# Shaping a minibinder against a bacterial histidine triad nucleotide-binding protein

The starting design is a 67-residue minibinder that rests four strands and a long loop against a bacterial histidine triad nucleotide-binding protein.

Target sequence: MDDCVFCKIIRNEIPSKKIYEDESAIVISDLNPQAPHHFLAIPRKHFAGIHEVPGEEETLFETLFRAISETVKREKLNEKGYRLVINYGEKAGQTVHHIHVHILSGREFHWPPG

Starting binder sequence: GKKLYRFISSENKVFKLSPDGKMESGPPQYDYDEEDKKLTIYWYDFKREGNNLYLYVKIEYYEEIKQ

Computed backbone of the complex, before any changes:
């Protein structure tokens, strides 16, 4: 999408450091970290929510979680624990309408979330 | 320890984005290339002017120098 900031990053129009990158997904740092480690795992294909991904595109989920797993290992986030968050809709705090998974680590996270 | 760097060059880019109430500027991001001994610093600055949202990106390139 021409107006989507994540699509622009994926197309290398907006320069960004890629923590992880493959043919299906990227991982970047959040610009306003809410934890000592705060990454965004982003599929290259543009869908606003996980419920909107059609059946023929469901390999997106496998590749997205593979990118998350590789990032967790490379950054050693498993040693202190991590939390994954996917927001959809305004009340859940979604501001960019492109699926992205927050990867949060490096501090204590409480229950309930939010 | 500490490493010393010499500025090589910079780039500035501006992007017009859809307005969004939650996009905010944050600290710069650093990328060090151990093989080439180069540091890249990314600066991201969101500015709102009327109903428009702009993203200013500054990229600074440095090379490591021997102490």
């Amino acid at each position: 999408m021409d107006d989507c900031v994540f699509c622009k990053i994926i197309r290398n129009e907006i320069p960004s450091k890629k923590i992880y990158e493959d043919e299906s997904a990227i991982v970047i740092s959040d610009l306003n970290p809410q934890a000592p480690h705060h990454f965004l795992a982003i599929p290259r294909k543009h869908f606003a929510g996980i419920h909107e991904v059609p059946g023929e595109e469901e390999t997106l989920f496998e590749t997205l979680f593979r990118a998350i797993s590789e990032t967790v290992k490379r950054e050693k986030l498993n040693e202190k624990g991590y939390r994954l968050v996917i927001n959809y809709g305004e009340k859940a705090g979604q501001t960019v309408h492109h699926i992205h998974v927050h990867i949060l680590s490096g501090r204590e996270f409480h229950w309930p979330p939010g | 320890g500490k490493k010393l760097y010499r500025f090589i060059s910079s780039e500035n880019k501006v992007f017009k984005l859809s307005p969004d109430g939650k996009m905010e500027s944050g600290p710069p991001q650093y990328d060090y290339d151990e093989e080439d001994k180069k540091l890249t610093i990314y600066w991201y600055d969101f500015k709102r002017e009327g109903n428009n949202l702009y993203l200013y990106v500054k990229i600074e390139y440095y090379e490591e120098i021997k102490q």

The binder's K13, F15, Y42, Y44, L55 and I59 gather around the target stretch from E13 to K17, most of them touching target P15. Binder Y44 and F46 cover target L31. The loop between the binder's first two strands reaches target N32, P33, T95 and V96.

All structures and outcomes here come from a structural model, so they are plausible predictions that no experiment has checked. Each design mutates the best binder so far, called the incumbent, and is compared with it. Residues belong to the binder unless marked as the target's.

## The first strand and its neighbours

The first design changes S to H at position 18, which is expected to hurt. S18, in the loop just after the first strand, only grazes target D3, whereas histidine rests against it. The closer contact does not explain the loss, and the starting design remains the incumbent.

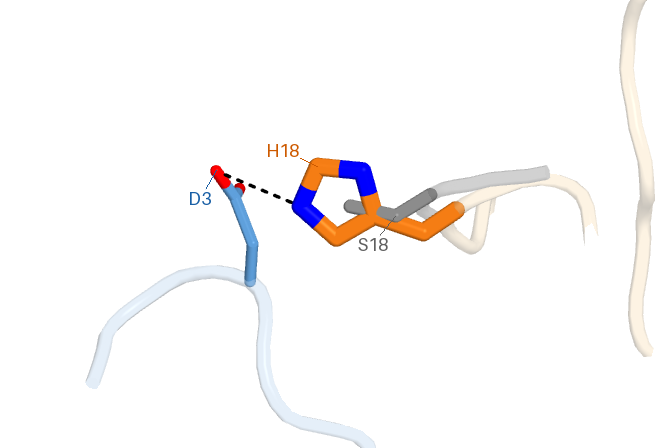
S to H at position 18 beside target D3, with the old side chain gray, the new one orange and the target's residues blue. Throughout, dashed lines are the polar contacts of just the one model drawn; only those that persist from model to model count as bonds in the text.

Changing L to G at position 17 and D to S at position 20 is predicted to impair binding severely. L17 lies against target V5 and K8, and D20 reaches from the loop to target T95. The mutant has no reliable placement on the target. Glycine removes a nonpolar side chain and may loosen the strand, but its effect cannot be separated from that of serine.

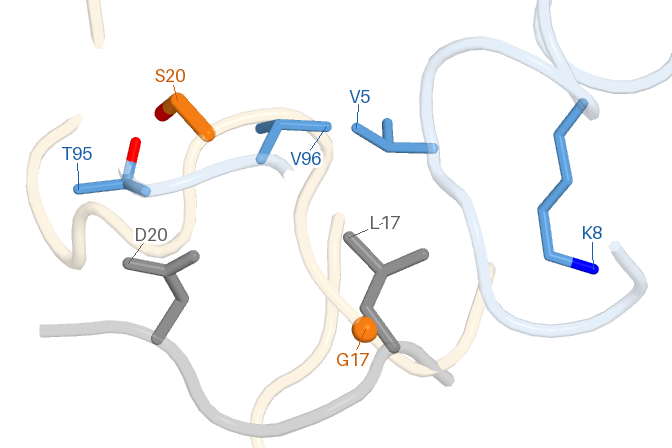
L to G at position 17 and D to S at position 20, overlaid on the incumbent's pose, with target V5, K8, T95 and V96.

With K to E at position 16 and I to F at position 59, computed binding goes down sharply. K16 only brushes target K8, while I59, on the fourth strand, sits against target P15. The new contacts are uncertain. A phenyl ring may crowd the target proline, though the charge reversal could also contribute.

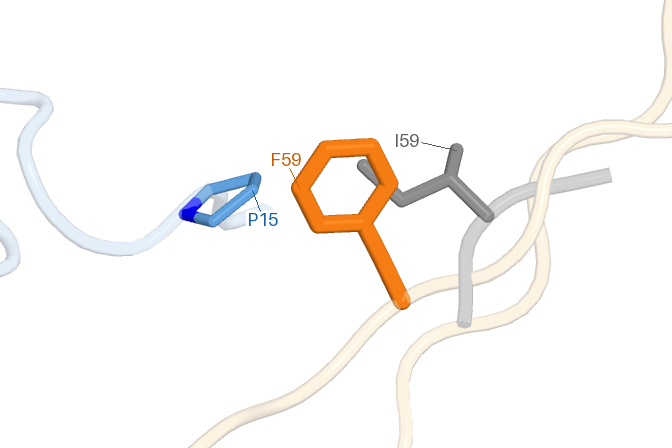
I to F at position 59, next to target P15.

A design combining F to E at position 15 with K to Q at position 16 scores far below the incumbent. F15 spreads its ring over target E13, I14 and P15, while K16 is peripheral. No convincing bound arrangement emerges for the pair. Putting a charge against the target's nonpolar isoleucine and proline is a plausible cost, although neither mutation is tested alone.

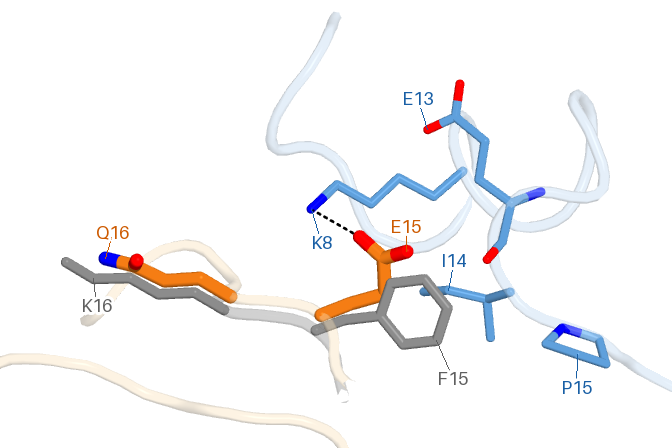
F to E at position 15 and K to Q at position 16, with target K8, E13, I14 and P15.

Mutating S to E at position 10 leaves computed binding about the same. Neither side chain keeps a steady contact with the target from this part of the first strand, which probably explains why the added charge is tolerated. The mutation is not kept.

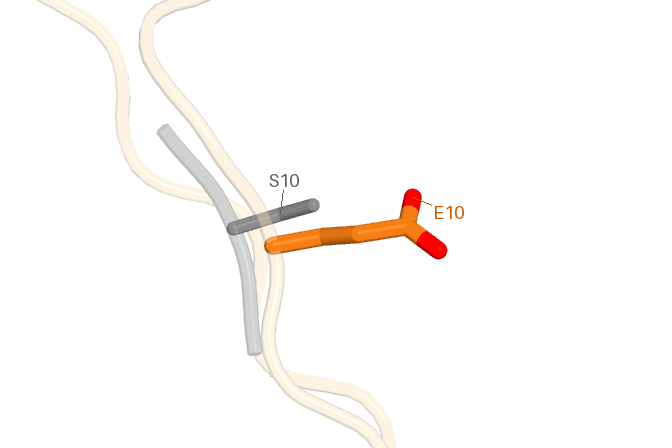
S to E at position 10, with no target residue near enough to draw.

## The surface facing target I14, P15 and L31

Together, L to Q at position 55 and I to Y at position 59 are predicted to diminish binding greatly. These fourth-strand residues originally meet target I14 and P15, respectively, and the mutant cannot be placed with confidence. Glutamine brings a polar amide to a nonpolar contact and tyrosine adds bulk, so either could spoil the fit.

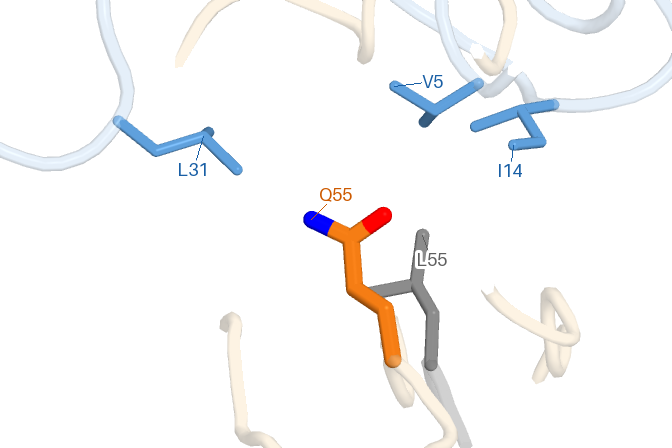
L to Q at position 55, superimposed on the incumbent's pose, with target V5, I14 and L31.

The next design carries Q to R at position 29 and Y to P at position 44, and it scores far below the incumbent. On the second strand, Q29 hydrogen-bonds to the backbone of target S29. On the third, Y44 bonds to the backbone of target P15 and leans on target L31. The mutant's pose is unresolved, but proline lacks both the tyrosine hydroxyl and the backbone NH used in strand pairing. Arginine may also be too long to reproduce the glutamine's bond.

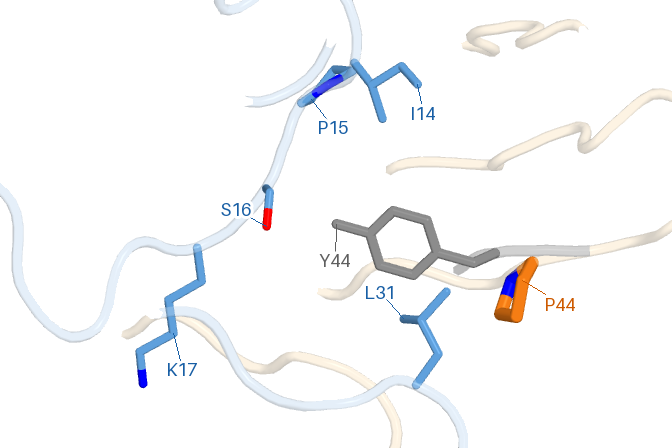
Y to P at position 44, overlaid on the incumbent's pose, with target I14, P15, S16, K17 and L31.

Pairing E to P at position 24 with Q to Y at position 29 is expected to hurt badly. In the incumbent, the backbone of loop residue E24 hydrogen-bonds to target N32, and Q29 bonds to target S29. With no trustworthy pose for the mutant, the cause is open: proline may distort the loop, or tyrosine may not fit where the slimmer amide does.

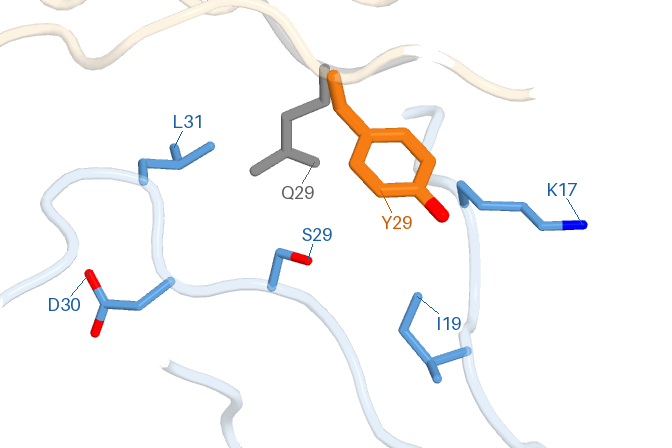
Q to Y at position 29 among target K17, I19, S29, D30 and L31.

Changing I to V at position 59 is predicted to improve binding. Valine still touches target P15, and the backbone of S25, over in the loop, gains a hydrogen bond to target N32. Valine keeps the branched, strand-friendly shape of isoleucine with one carbon fewer, which may let the binder settle more comfortably. That fits the losses with phenylalanine and tyrosine here, though both come with second mutations. This design becomes the incumbent.

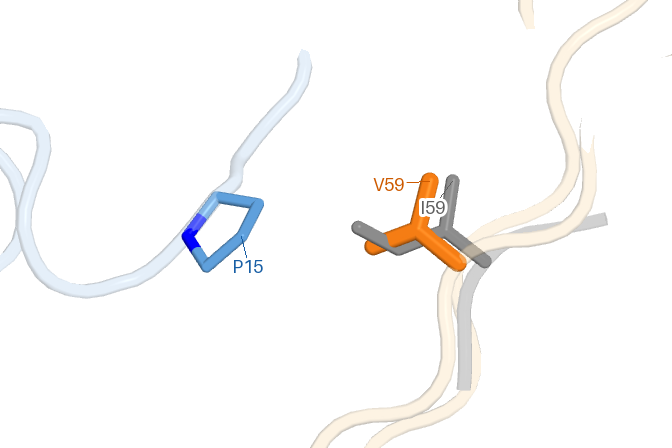
I to V at position 59, next to target P15.

Computed binding drops steeply with F to L at position 15 and Y to Q at position 42. In the incumbent, F15 now contacts target K8, E13 and I14, while Y42, on the third strand, spans target P15, S16 and K17. The mutant finds no dependable pose. Two broad rings give way to smaller side chains that probably cover less surface, but the share of each is unknown.

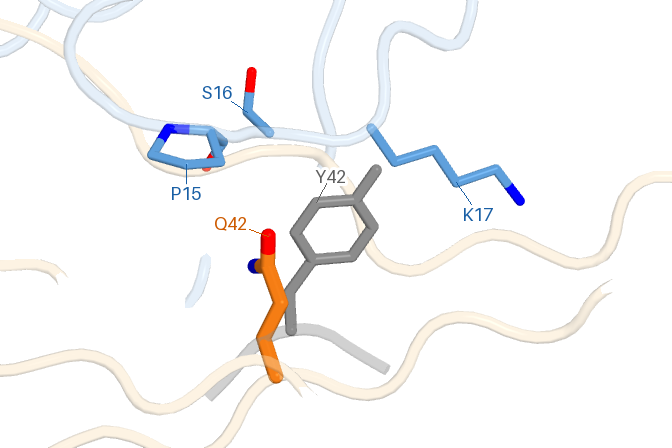
Y to Q at position 42, laid over the incumbent's pose, with target P15, S16 and K17.

## The long loop and its flanking strands

A design with S to P at position 18 scores about level with the incumbent. Proline sits more fully against target D3 than serine does, but neighbouring L17 loses its contact with target K8. The two effects may cancel, and the incumbent stays.

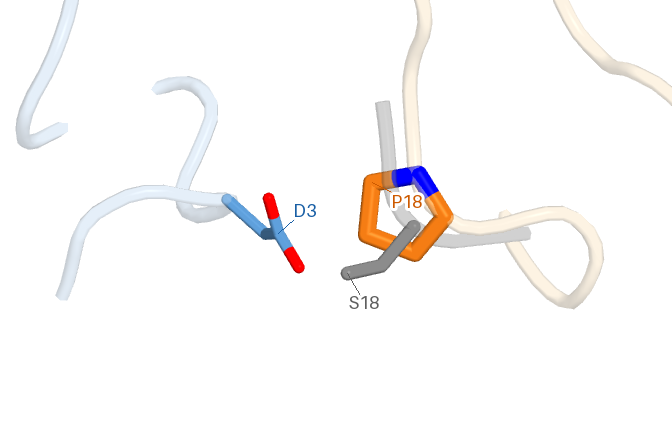
S to P at position 18, beside target D3.

Mutating M to A at position 23 and D to E at position 31 is predicted to impair binding. Alanine gives up the light contact that M23 makes with target V5 and V96, while either acid at position 31 lies against target K17. G26 gains a backbone hydrogen bond with target L31, but S25 loses its bond to target N32 and L17 parts from target K8. The loop seems to shift unfavorably, and either mutation could be responsible.

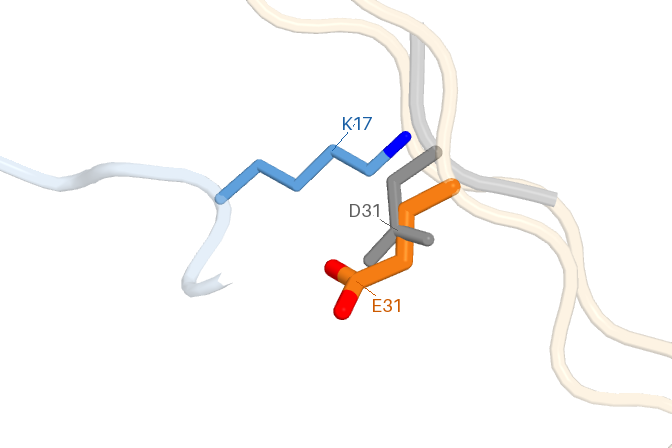
D to E at position 31, beside target K17.

On its own, G to H at position 26 sends computed binding far down. G26 only skims target L31 and N32, yet the histidine mutant has no credible placement. Glycine may be needed because space is tight, or because the loop takes backbone angles that other residues resist. A residue can matter even when it makes little contact.

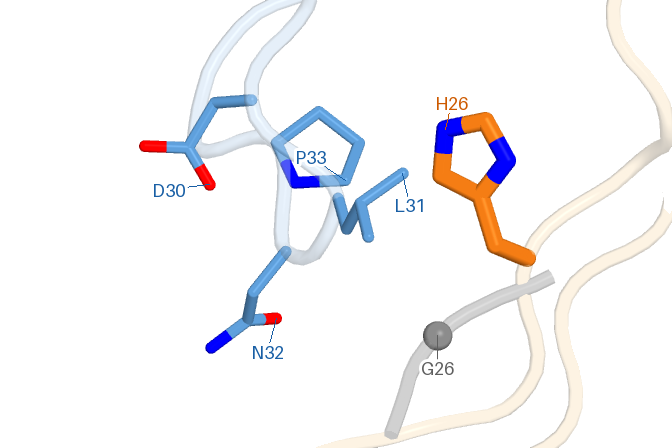
G to H at position 26, with target D30, L31, N32 and P33.

Combining F to R at position 15 with G to L at position 26 is expected to hurt greatly. The bound arrangement is uncertain, but arginine would put a positive charge where the ring meets target K8 and I14. Leucine would add bulk near target L31 and N32, perhaps causing the same trouble as histidine.

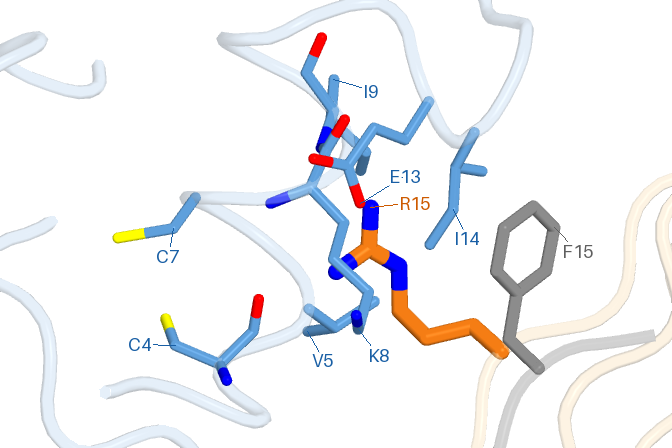
F to R at position 15, overlaid on the incumbent's pose, with target C4, V5, C7, K8, I9, E13 and I14.

With F to E at position 15 and G to K at position 26, the design scores far below the incumbent. Again the model cannot settle on a pose. Glutamate would replace a nonpolar ring with an acid near target E13, and lysine removes the loop's glycine. Every replacement of F15 accompanies a large loss, though always alongside another mutation.

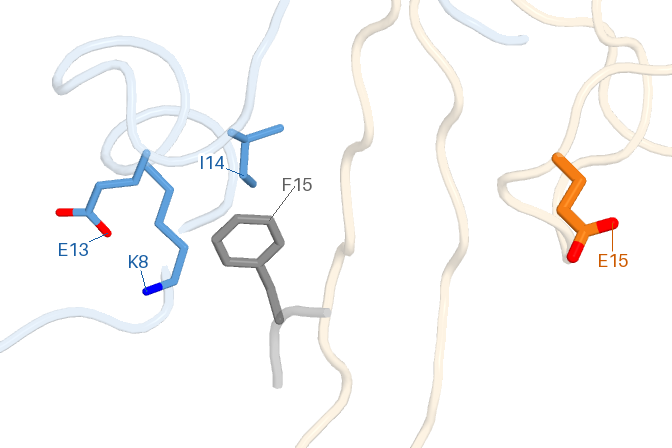
F to E at position 15, superimposed on the incumbent's pose, with target K8, E13 and I14.

Changing E to Q at position 24 makes no appreciable difference to predicted binding. Glutamine rests against target N32, which glutamate only brushes in the incumbent. The charge at this loop position appears unimportant, and E24 stays.

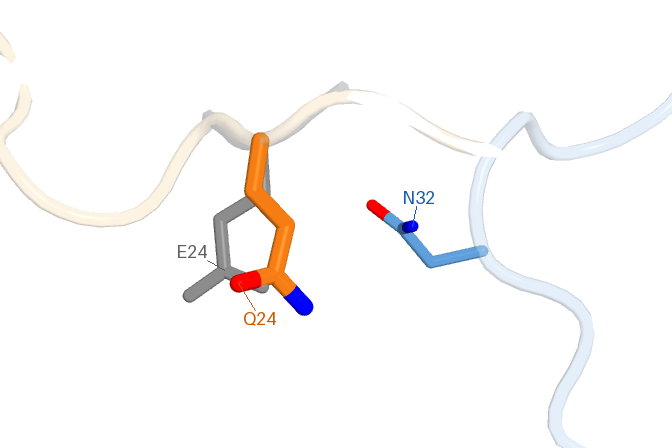
E to Q at position 24, beside target N32.

Mutating G to E at position 21 is predicted to boost binding. G21 has no lasting contact with the target, whereas glutamate lies against target V5 and hydrogen-bonds to its backbone. Target V5 is in a helix, and a carboxylate is a good partner for any backbone NH left unpaired there. K22 also gains a backbone hydrogen bond with target T95, while S25 loses its bond to target N32. The gains apparently outweigh the loss, and the new incumbent carries E21 and V59.

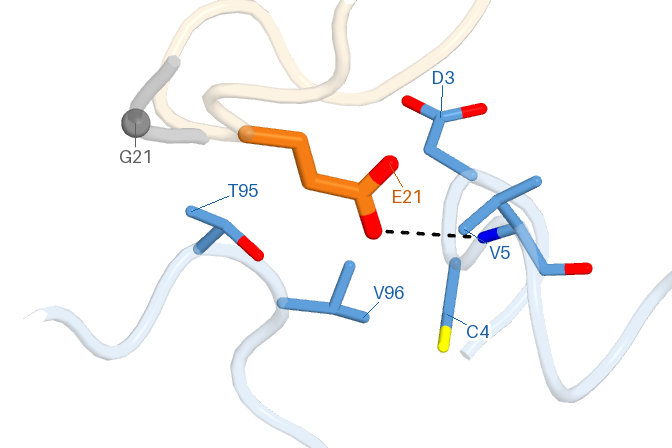
G to E at position 21, with the earlier binder laid onto the new pose, near target D3, C4, V5, T95 and V96.

Computed binding goes up with S to P at position 18 and Y to P at position 32. S18 shares a backbone hydrogen bond with target D3 in the incumbent, and P18 instead nestles against target D2, D3 and C4. On the second strand, P32 lightly touches target K17, where Y32 has no steady contact. Elsewhere, K16 reaches target D2, E21 meets target V96, and S25 regains its bond to target N32. Since P18 alone is neutral in an earlier design, the gain could come from P32, from P18 working with E21, or from both. Both prolines are carried forward.

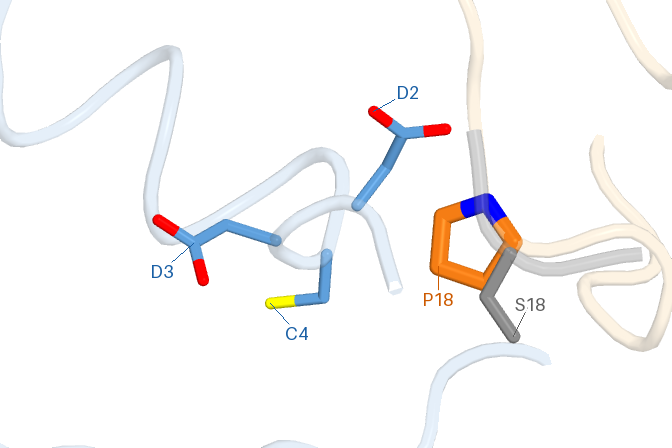
S to P at position 18, with target D2, D3 and C4.

Changing L to M at position 17 is predicted to diminish binding sharply. Methionine still touches target V5 and K8, but K16 loses target D2, and P18 loses target D2 and C4. Branched leucine may brace this stretch in a way that flexible methionine cannot, so a conservative mutation can cost its neighbours their contacts. L17 is retained.

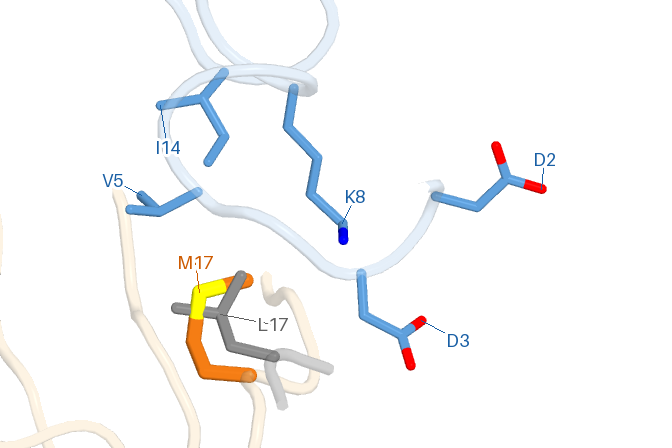
L to M at position 17, with target D2, D3, V5, K8 and I14.

## The whole interface

The best design carries S to P at position 18, G to E at position 21, Y to P at position 32 and I to V at position 59. It scores far above the starting design, and its interface is modelled with confidence.

Final binder sequence: GKKLYRFISSENKVFKLPPDEKMESGPPQYDPDEEDKKLTIYWYDFKREGNNLYLYVKVEYYEEIKQ

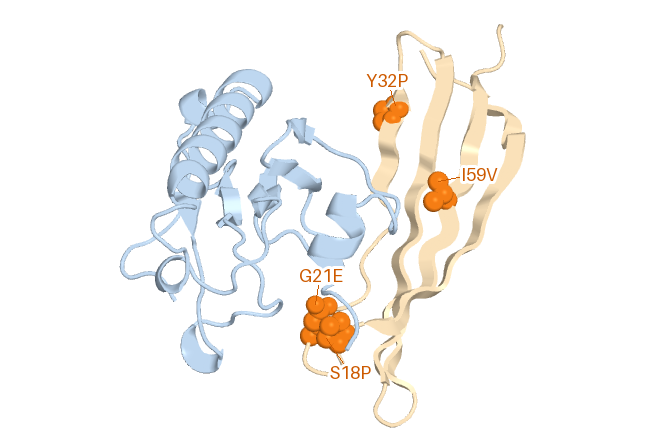
The final complex, with the target pale blue, the binder pale orange and the side chains that differ from the start as orange spheres.

The predictions favor an aromatic and nonpolar face over target I14, P15 and L31, built from F15, Y42, Y44, F46 and L55, with a compact valine at position 59. Polar contacts surround it in the final model: Y44 bonds to the target backbone, the backbones of E24 and S25 bond to target N32, and D31 and K22 form salt bridges with target K17 and E90, respectively.

Near the target's N-terminus, they favor leucine at position 17 and a glutamate at position 21 that can reach the backbone of target V5. In that setting, prolines at positions 18 and 32 are favored as a pair. Positions 10 and 24 tolerate the polar mutations tried singly.

The clearest things to avoid are methionine at position 17, histidine at position 18 and a bulky side chain in place of G26. On the less direct evidence of paired mutations, the predictions also disfavor large rings at position 59, replacing Q29, and trading the central aromatic and nonpolar side chains for smaller, polar or charged ones.